Nanobody edits at the sheet surface of ribosomal protein bS6

The site on small ribosomal subunit protein bS6 from Aneurinibacillus aneurinilyticus posed a problem of mixed chemistry. Its strands presented hydrophobic side chains beside charged ones, so a binder had to cover a greasy patch without stranding the polar groups around it. All structures and effects described here were predicted, and none came from a binding measurement.

Target sequence: MKCEFRIATCETGSLLVPYIIWGRLDQKEVNSMRKYEVMYILRPDLQEEATKANVERFSNVITEDGGEMEKVTEMGKKRLAYEIDDHREGFYVLMNFQSEPQAVNEMERLMKISDDVIRYLVVREDEK

Starting nanobody sequence: EVQLVESGGGLVQAGGSLRLSCVASGIGANLDSMAWYRQPPGNERDWVATIFFGLPTYADSVKGRFTVSRDNAKNTLYLQMNSLEPEDTATYYCWDYDNKIWGQGTLVTVSS

Residues were numbered sequentially along each chain, without an antibody numbering scheme. Each mutant was made from the running best and compared with it.

The first edit was Tyr97Ala in the binder's CDR3, where the tyrosine lay against target Leu121. For this variant, the predicted binding affinity improved, and it became the running best. Alanine only grazed Leu121, but binder Tyr37 gained a hydrogen bond to the backbone of target Arg124, and binder Phe52 reached target Tyr40. Removing the ring probably let the surrounding surfaces settle together.

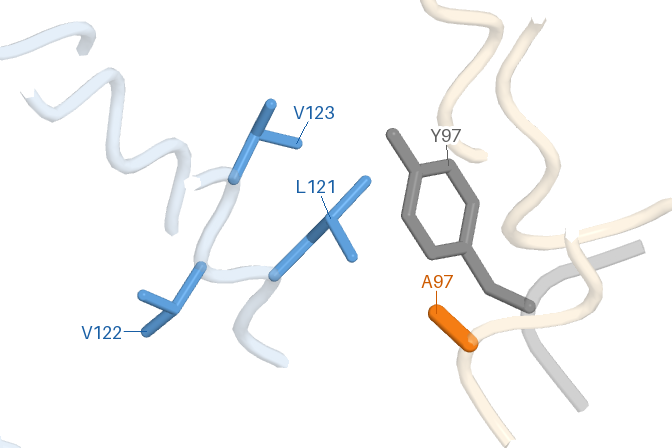
Tyr97Ala near target Leu121, Val122 and Val123, with the old side chain gray, the new one orange and target residues blue, as in all close-ups. In every panel, a dashed line is a polar contact in that particular model; the discussion ignores those that don't recur across predictions.

Asp32Ile changed a CDR1 aspartate that touched target Tyr82 and hydrogen-bonded to it. The complex was predicted to form far less readily, and the edit was dropped. Isoleucine kept the contact without the bond. Binder Arg70 and Asn72 engaged Tyr82, while binder Phe52 lost target Tyr40, suggesting that a hydrophobic group here shifted the fit unfavorably.

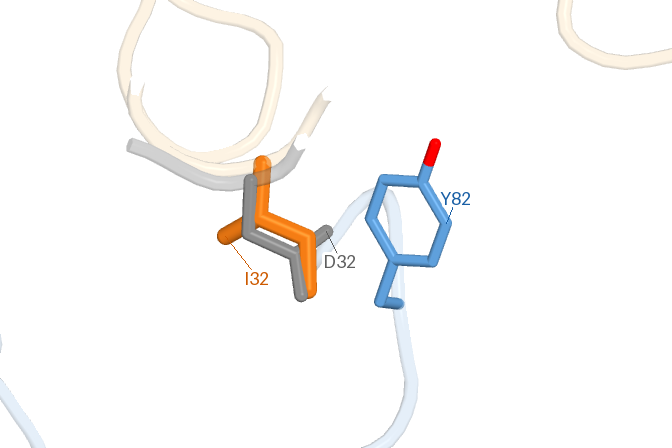
Asp32Ile beside target Tyr82.

Ser33Arg replaced the next CDR1 residue, which rested on target Leu121. In this mutant, predicted recognition of the target was intact but no better, so serine stayed. Arginine kept the Leu121 contact and added a hydrogen bond to the backbone of target Tyr120. The cost of ordering a long, charged side chain may have cancelled that gain.

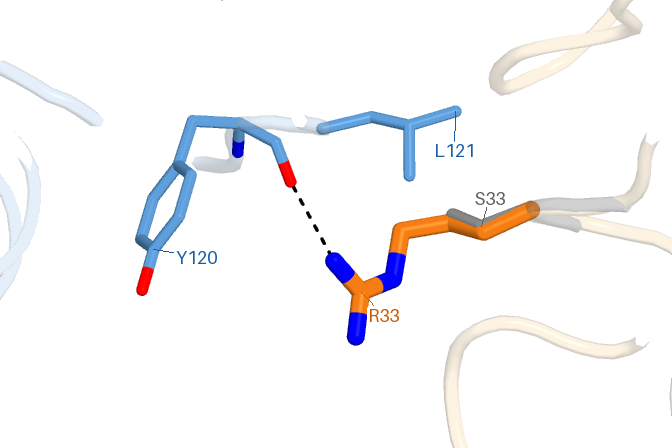
Ser33Arg with target Tyr120 and Leu121.

Phe52Tyr added a hydroxyl to a CDR2 ring that contacted target Met39, Tyr40, Ile41, Arg119, Tyr120 and Leu121. With this edit, the modelled binder gripped the target about the same, and the running best was unchanged. Tyrosine kept Met39 and Leu121 but otherwise moved toward target Leu94, Val123 and Glu37, hydrogen-bonding to the glutamate's side chain and backbone. Meanwhile, binder Asp32 lost its bond to target Tyr82, and binder Phe53 lost both its Tyr82 contact and its backbone bond to target Tyr92. Gains and losses apparently balanced.

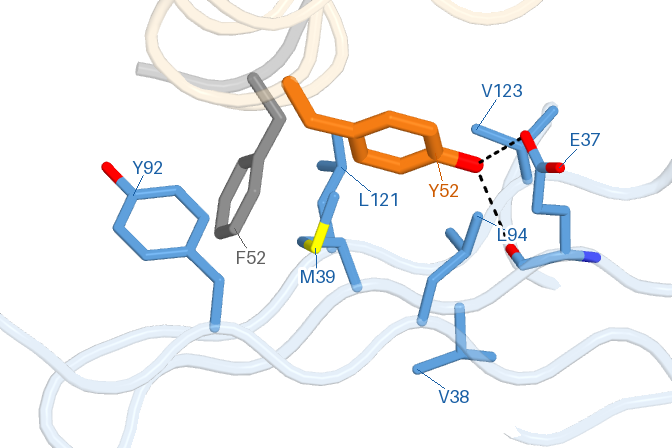
Phe52Tyr among target Glu37, Met39, Tyr92, Leu94, Leu121 and Val123.

Trp95Met altered a CDR3 tryptophan that only brushed target Leu121 and Val122. The computed affinity held steady, and the edit was not adopted. Methionine made no lasting target contact. Binder Ala97 moved onto Leu121, and binder Thr57 lost target Met39. The tryptophan's own light contacts thus seemed dispensable.

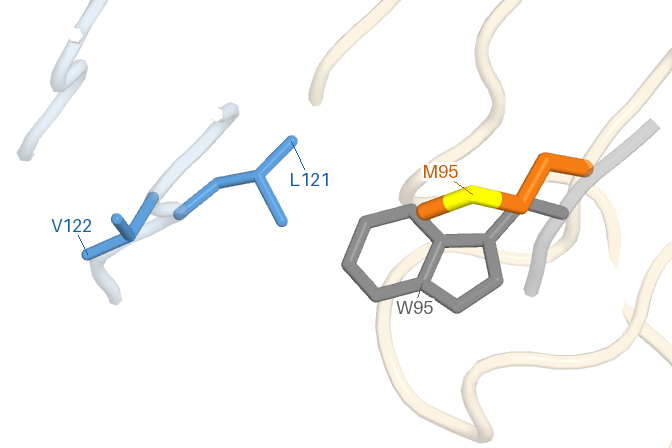
Trp95Met near target Leu121 and Val122.

Thr57Asp replaced a CDR2 threonine that hydrogen-bonded to target Glu37 and touched Met39. The complex was expected to form less readily, so threonine stayed. Aspartate touched both residues but lost the bond and brought its negative charge close to that of Glu37. Exchanging a hydrogen-bond donor for a repelling carboxylate was the likely cause.

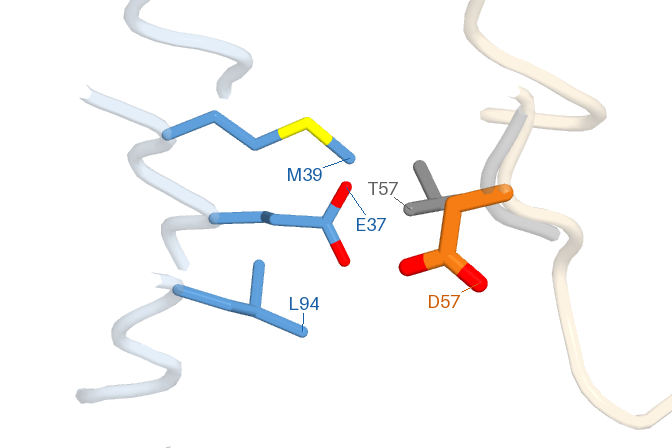
Thr57Asp with target Glu37, Met39 and Leu94.

Asp32Tyr returned to the binder aspartate bonded to target Tyr82. Predicted recognition was poorer, and the mutant was set aside. Like isoleucine, tyrosine touched Tyr82 without bonding to it, binder Arg70 and Asn72 moved in, and binder Phe52 lost target Tyr40. The shared pattern suggested that a compact polar residue suited this position better than a bulkier, greasier one.

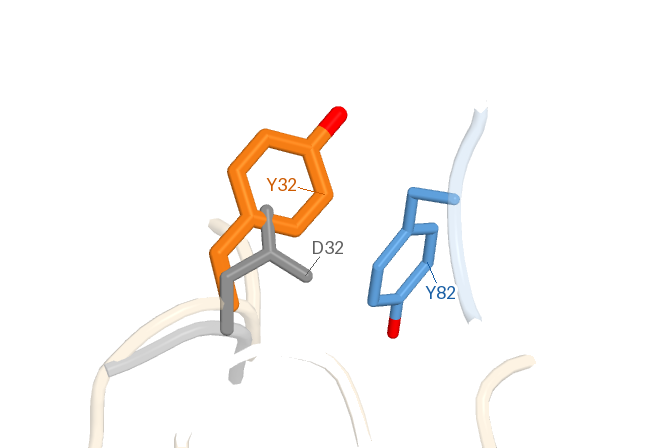
Asp32Tyr beside target Tyr82.

Thr50Val swapped a hydroxyl for a methyl group in a CDR2 residue lying against target Met39. In the model, this binder gripped the target far worse, and the edit was discarded. Valine still touched Met39, and the only contact lost was between binder Ser33 and target Leu121, which hardly explained so large an effect. The hydroxyl may have helped to hold the binder's own shape.

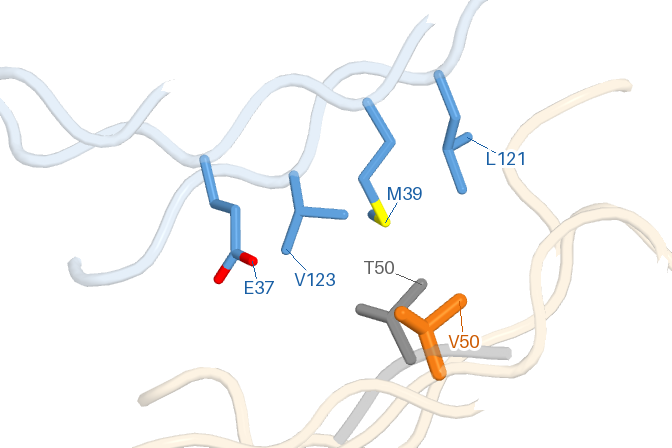
Thr50Val among target Glu37, Met39, Leu121 and Val123.

Trp95Glu put an acid in place of the binder tryptophan that skimmed target Leu121 and Val122. The predicted affinity declined, leaving the running best as it was. Glutamate had no stable target contact. Binder Thr50 gained target Val123, but binder Tyr37 lost its bond to the backbone of target Arg124. Since methionine had been tolerated, the charge probably disturbed the neighboring residues.

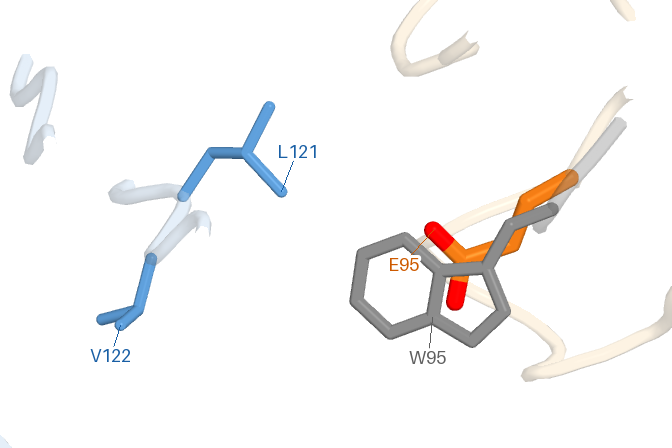
Trp95Glu near target Leu121 and Val122.

Phe52Leu removed the binder ring that spanned target Met39 to Ile41 and Arg119 to Leu121. The complex was computed to form less readily, and phenylalanine was retained. Leucine lost Tyr40 and Arg119, although it gained contact and a backbone hydrogen bond with target Tyr92. Binder Thr50 reached target Val123, while binder Ser33 left Leu121. A broad ring, as in phenylalanine or tyrosine, seemed to cover this patch better.

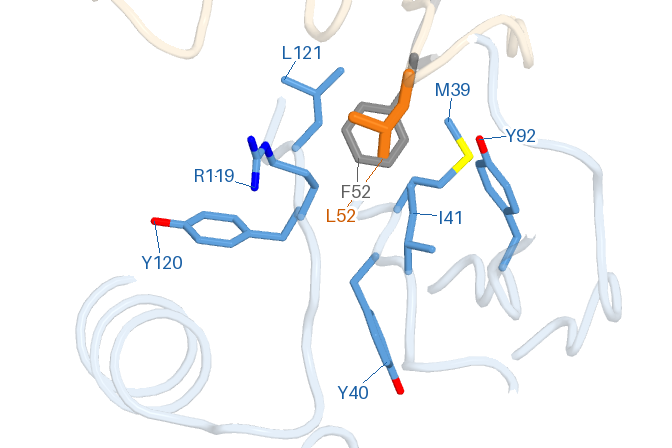
Phe52Leu among target Met39, Tyr40, Ile41, Tyr92, Arg119, Tyr120 and Leu121.

Trp95Ile again replaced the binder tryptophan at the fringe of target Leu121 and Val122. Modelled recognition was poorer, so the edit was not kept. Isoleucine made no persistent target contact, and binder Phe52 lost target Tyr40. Hydrophobicity alone was evidently insufficient. Flexible methionine may have fitted the space left by tryptophan in a way that branched isoleucine could not.

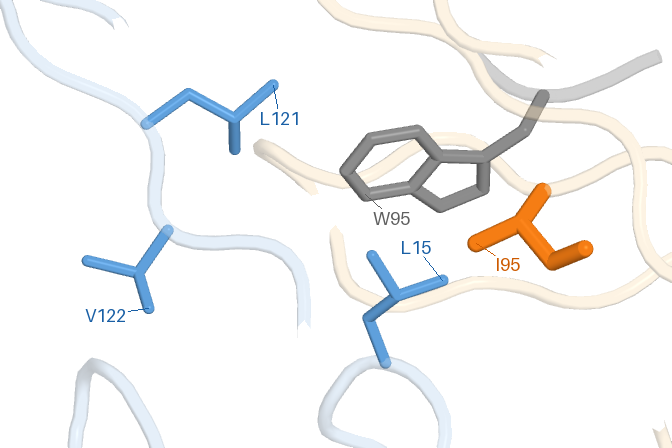
Trp95Ile near target Leu15, Leu121 and Val122.

Phe52Val further shortened the binder side chain that covered target Met39, Ile41, Leu121 and their neighbors. This binder was predicted to grip the target far worse and was dropped. Its position on the target was too uncertain for contacts to be assigned. The decline from the aromatic residues through leucine to valine suggested that this patch needed a large side chain.

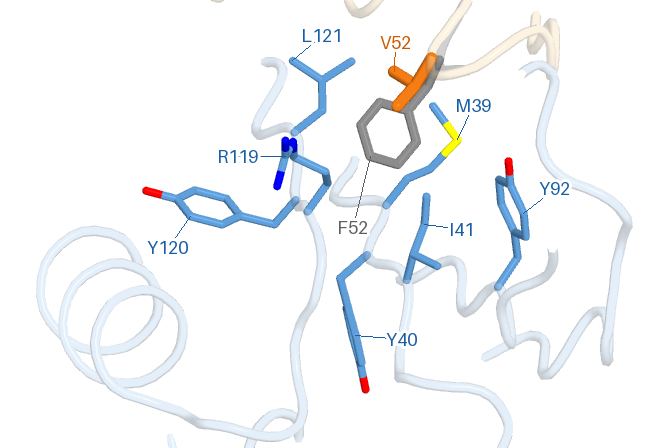
Phe52Val overlaid on the earlier design's pose, with target Met39, Tyr40, Ile41, Tyr92, Arg119, Tyr120 and Leu121.

Thr57Ile changed the binder threonine that bonded to target Glu37 and lay against Met39. The computed affinity fell steeply, and threonine again stayed. No reliable arrangement of the complex emerged, so the new contacts were unknown. Neither isoleucine nor charged aspartate could donate a side-chain hydrogen bond to Glu37, which plausibly contributed to both declines.

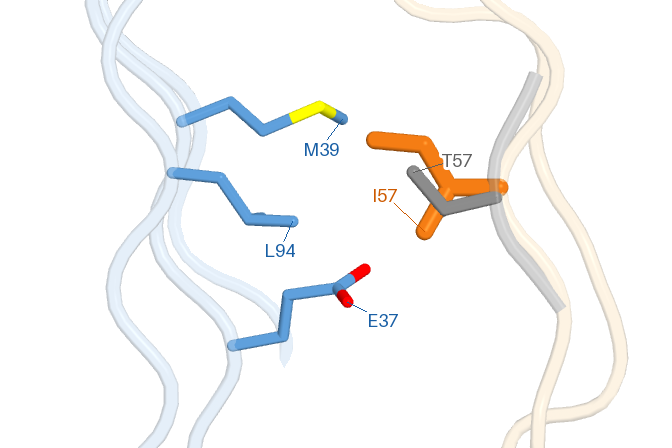
Thr57Ile overlaid on the earlier design's pose, with target Glu37, Met39 and Leu94.

Pro56Gly replaced a CDR2 proline that had no consistent contact with the target. The complex was predicted to form more readily, and this mutant became the running best, now carrying Tyr97Ala/Pro56Gly. Glycine made no consistent contact either, so contacts did not explain the gain. A freer backbone may have helped the flanking binder residues, Leu55 and Thr57, to seat themselves.

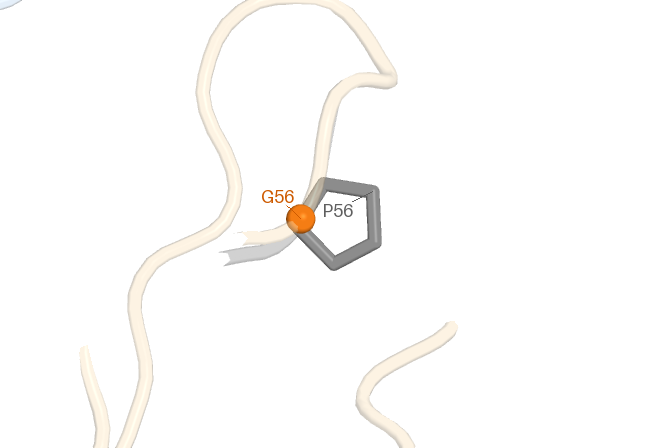
Pro56Gly, with no target residue close enough to be drawn.

Ala97Glu enlarged the binder alanine that just reached target Leu121. Predicted recognition was far poorer, and alanine was retained. Glutamate pressed against Leu121, and binder Phe52 lost target Tyr40, a contact also absent when position 97 held tyrosine. Both larger residues probably crowded the interface, and glutamate additionally placed a charge against a hydrophobic side chain.

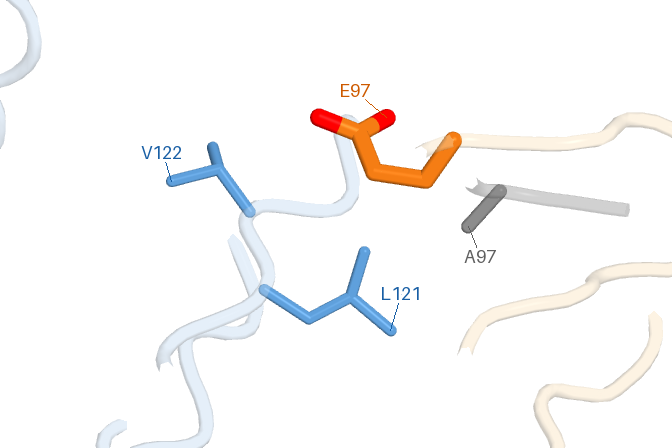
Ala97Glu near target Leu121 and Val122.

Ser33Arg was tried again, now alongside Gly56, with the binder serine still resting on target Leu121. The modelled binder gripped the target about the same, and the edit was not carried forward. Arginine once more touched Leu121 and bonded to the backbone of target Tyr120. In both backgrounds, the added bond seemed to bring no net benefit.

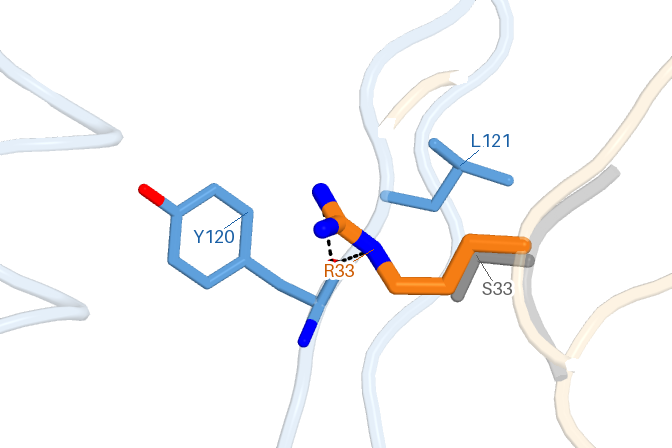
Ser33Arg in the Gly56 background, with target Tyr120 and Leu121.

Phe53Tyr modified a CDR2 ring that contacted target Ile41, Tyr82, Ile84 and Arg119, and whose backbone hydrogen-bonded to target Tyr92. The predicted affinity improved, making this mutant the running best. Tyrosine kept all these interactions, added contact with Tyr92 and formed a hydrogen bond to Arg119. Elsewhere, binder Asp32 lost its bond to Tyr82, Ser33 lost target Leu121, and Thr57 lost target Met39. Giving the hydroxyl a partner while preserving the ring's contacts probably outweighed those losses. The Asp32 bond itself therefore appeared not to be essential.

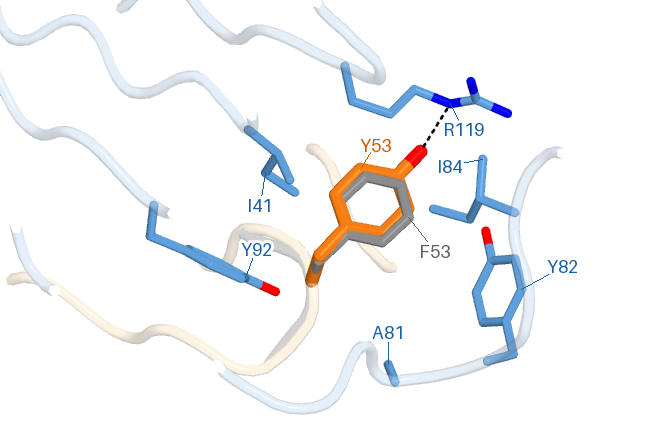
Phe53Tyr among target Ile41, Ala81, Tyr82, Ile84, Tyr92 and Arg119.

The best design overall was Tyr97Ala/Pro56Gly/Phe53Tyr. It was predicted to bind far better than the starting nanobody, and its interface was modelled with confidence.

Final sequence: EVQLVESGGGLVQAGGSLRLSCVASGIGANLDSMAWYRQPPGNERDWVATIFYGLGTYADSVKGRFTVSRDNAKNTLYLQMNSLEPEDTATYYCWDADNKIWGQGTLVTVSS

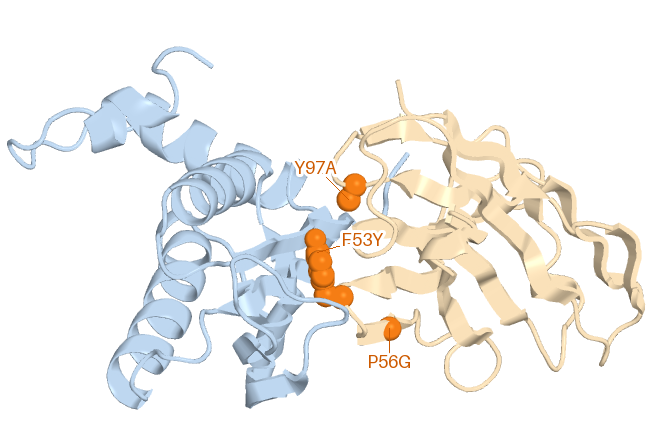
The whole final complex, with the target pale blue, the binder pale orange and the side chains that differ from the start shown as orange spheres.

The predictions favored a binder whose CDR2 carried the hydrophobic center of the interface. Position 52 needed an aromatic ring over target Met39 and Leu121, and position 53 did best with a tyrosine that covered target Ile41 and Ile84 while bonding to Arg119. Threonine was preferred at position 50, against target Met39, Leu121 and Val123, and at position 57, as a donor to target Glu37. Glycine at 56 and alanine at 97 were favored despite little or no direct contact.

Other modelled contacts were never tested by edits. Binder Leu55 lay against target Met39, Met75 and Tyr92, and the framework held the target's C-terminal stretch, with Tyr37 bonded to the Arg124 backbone, Trp47 paired backbone to backbone with Glu125, Trp102 against Glu127, and Glu44 in a salt bridge with Lys128.

Arginine at binder position 33, tyrosine at 52 and methionine at 95 were tolerated without gain. The predictions argued against smaller aliphatic residues at 52, valine or isoleucine in place of the CDR2 threonines, acids at 57, 95 or 97, isoleucine at 95, and bulky replacements for Asp32.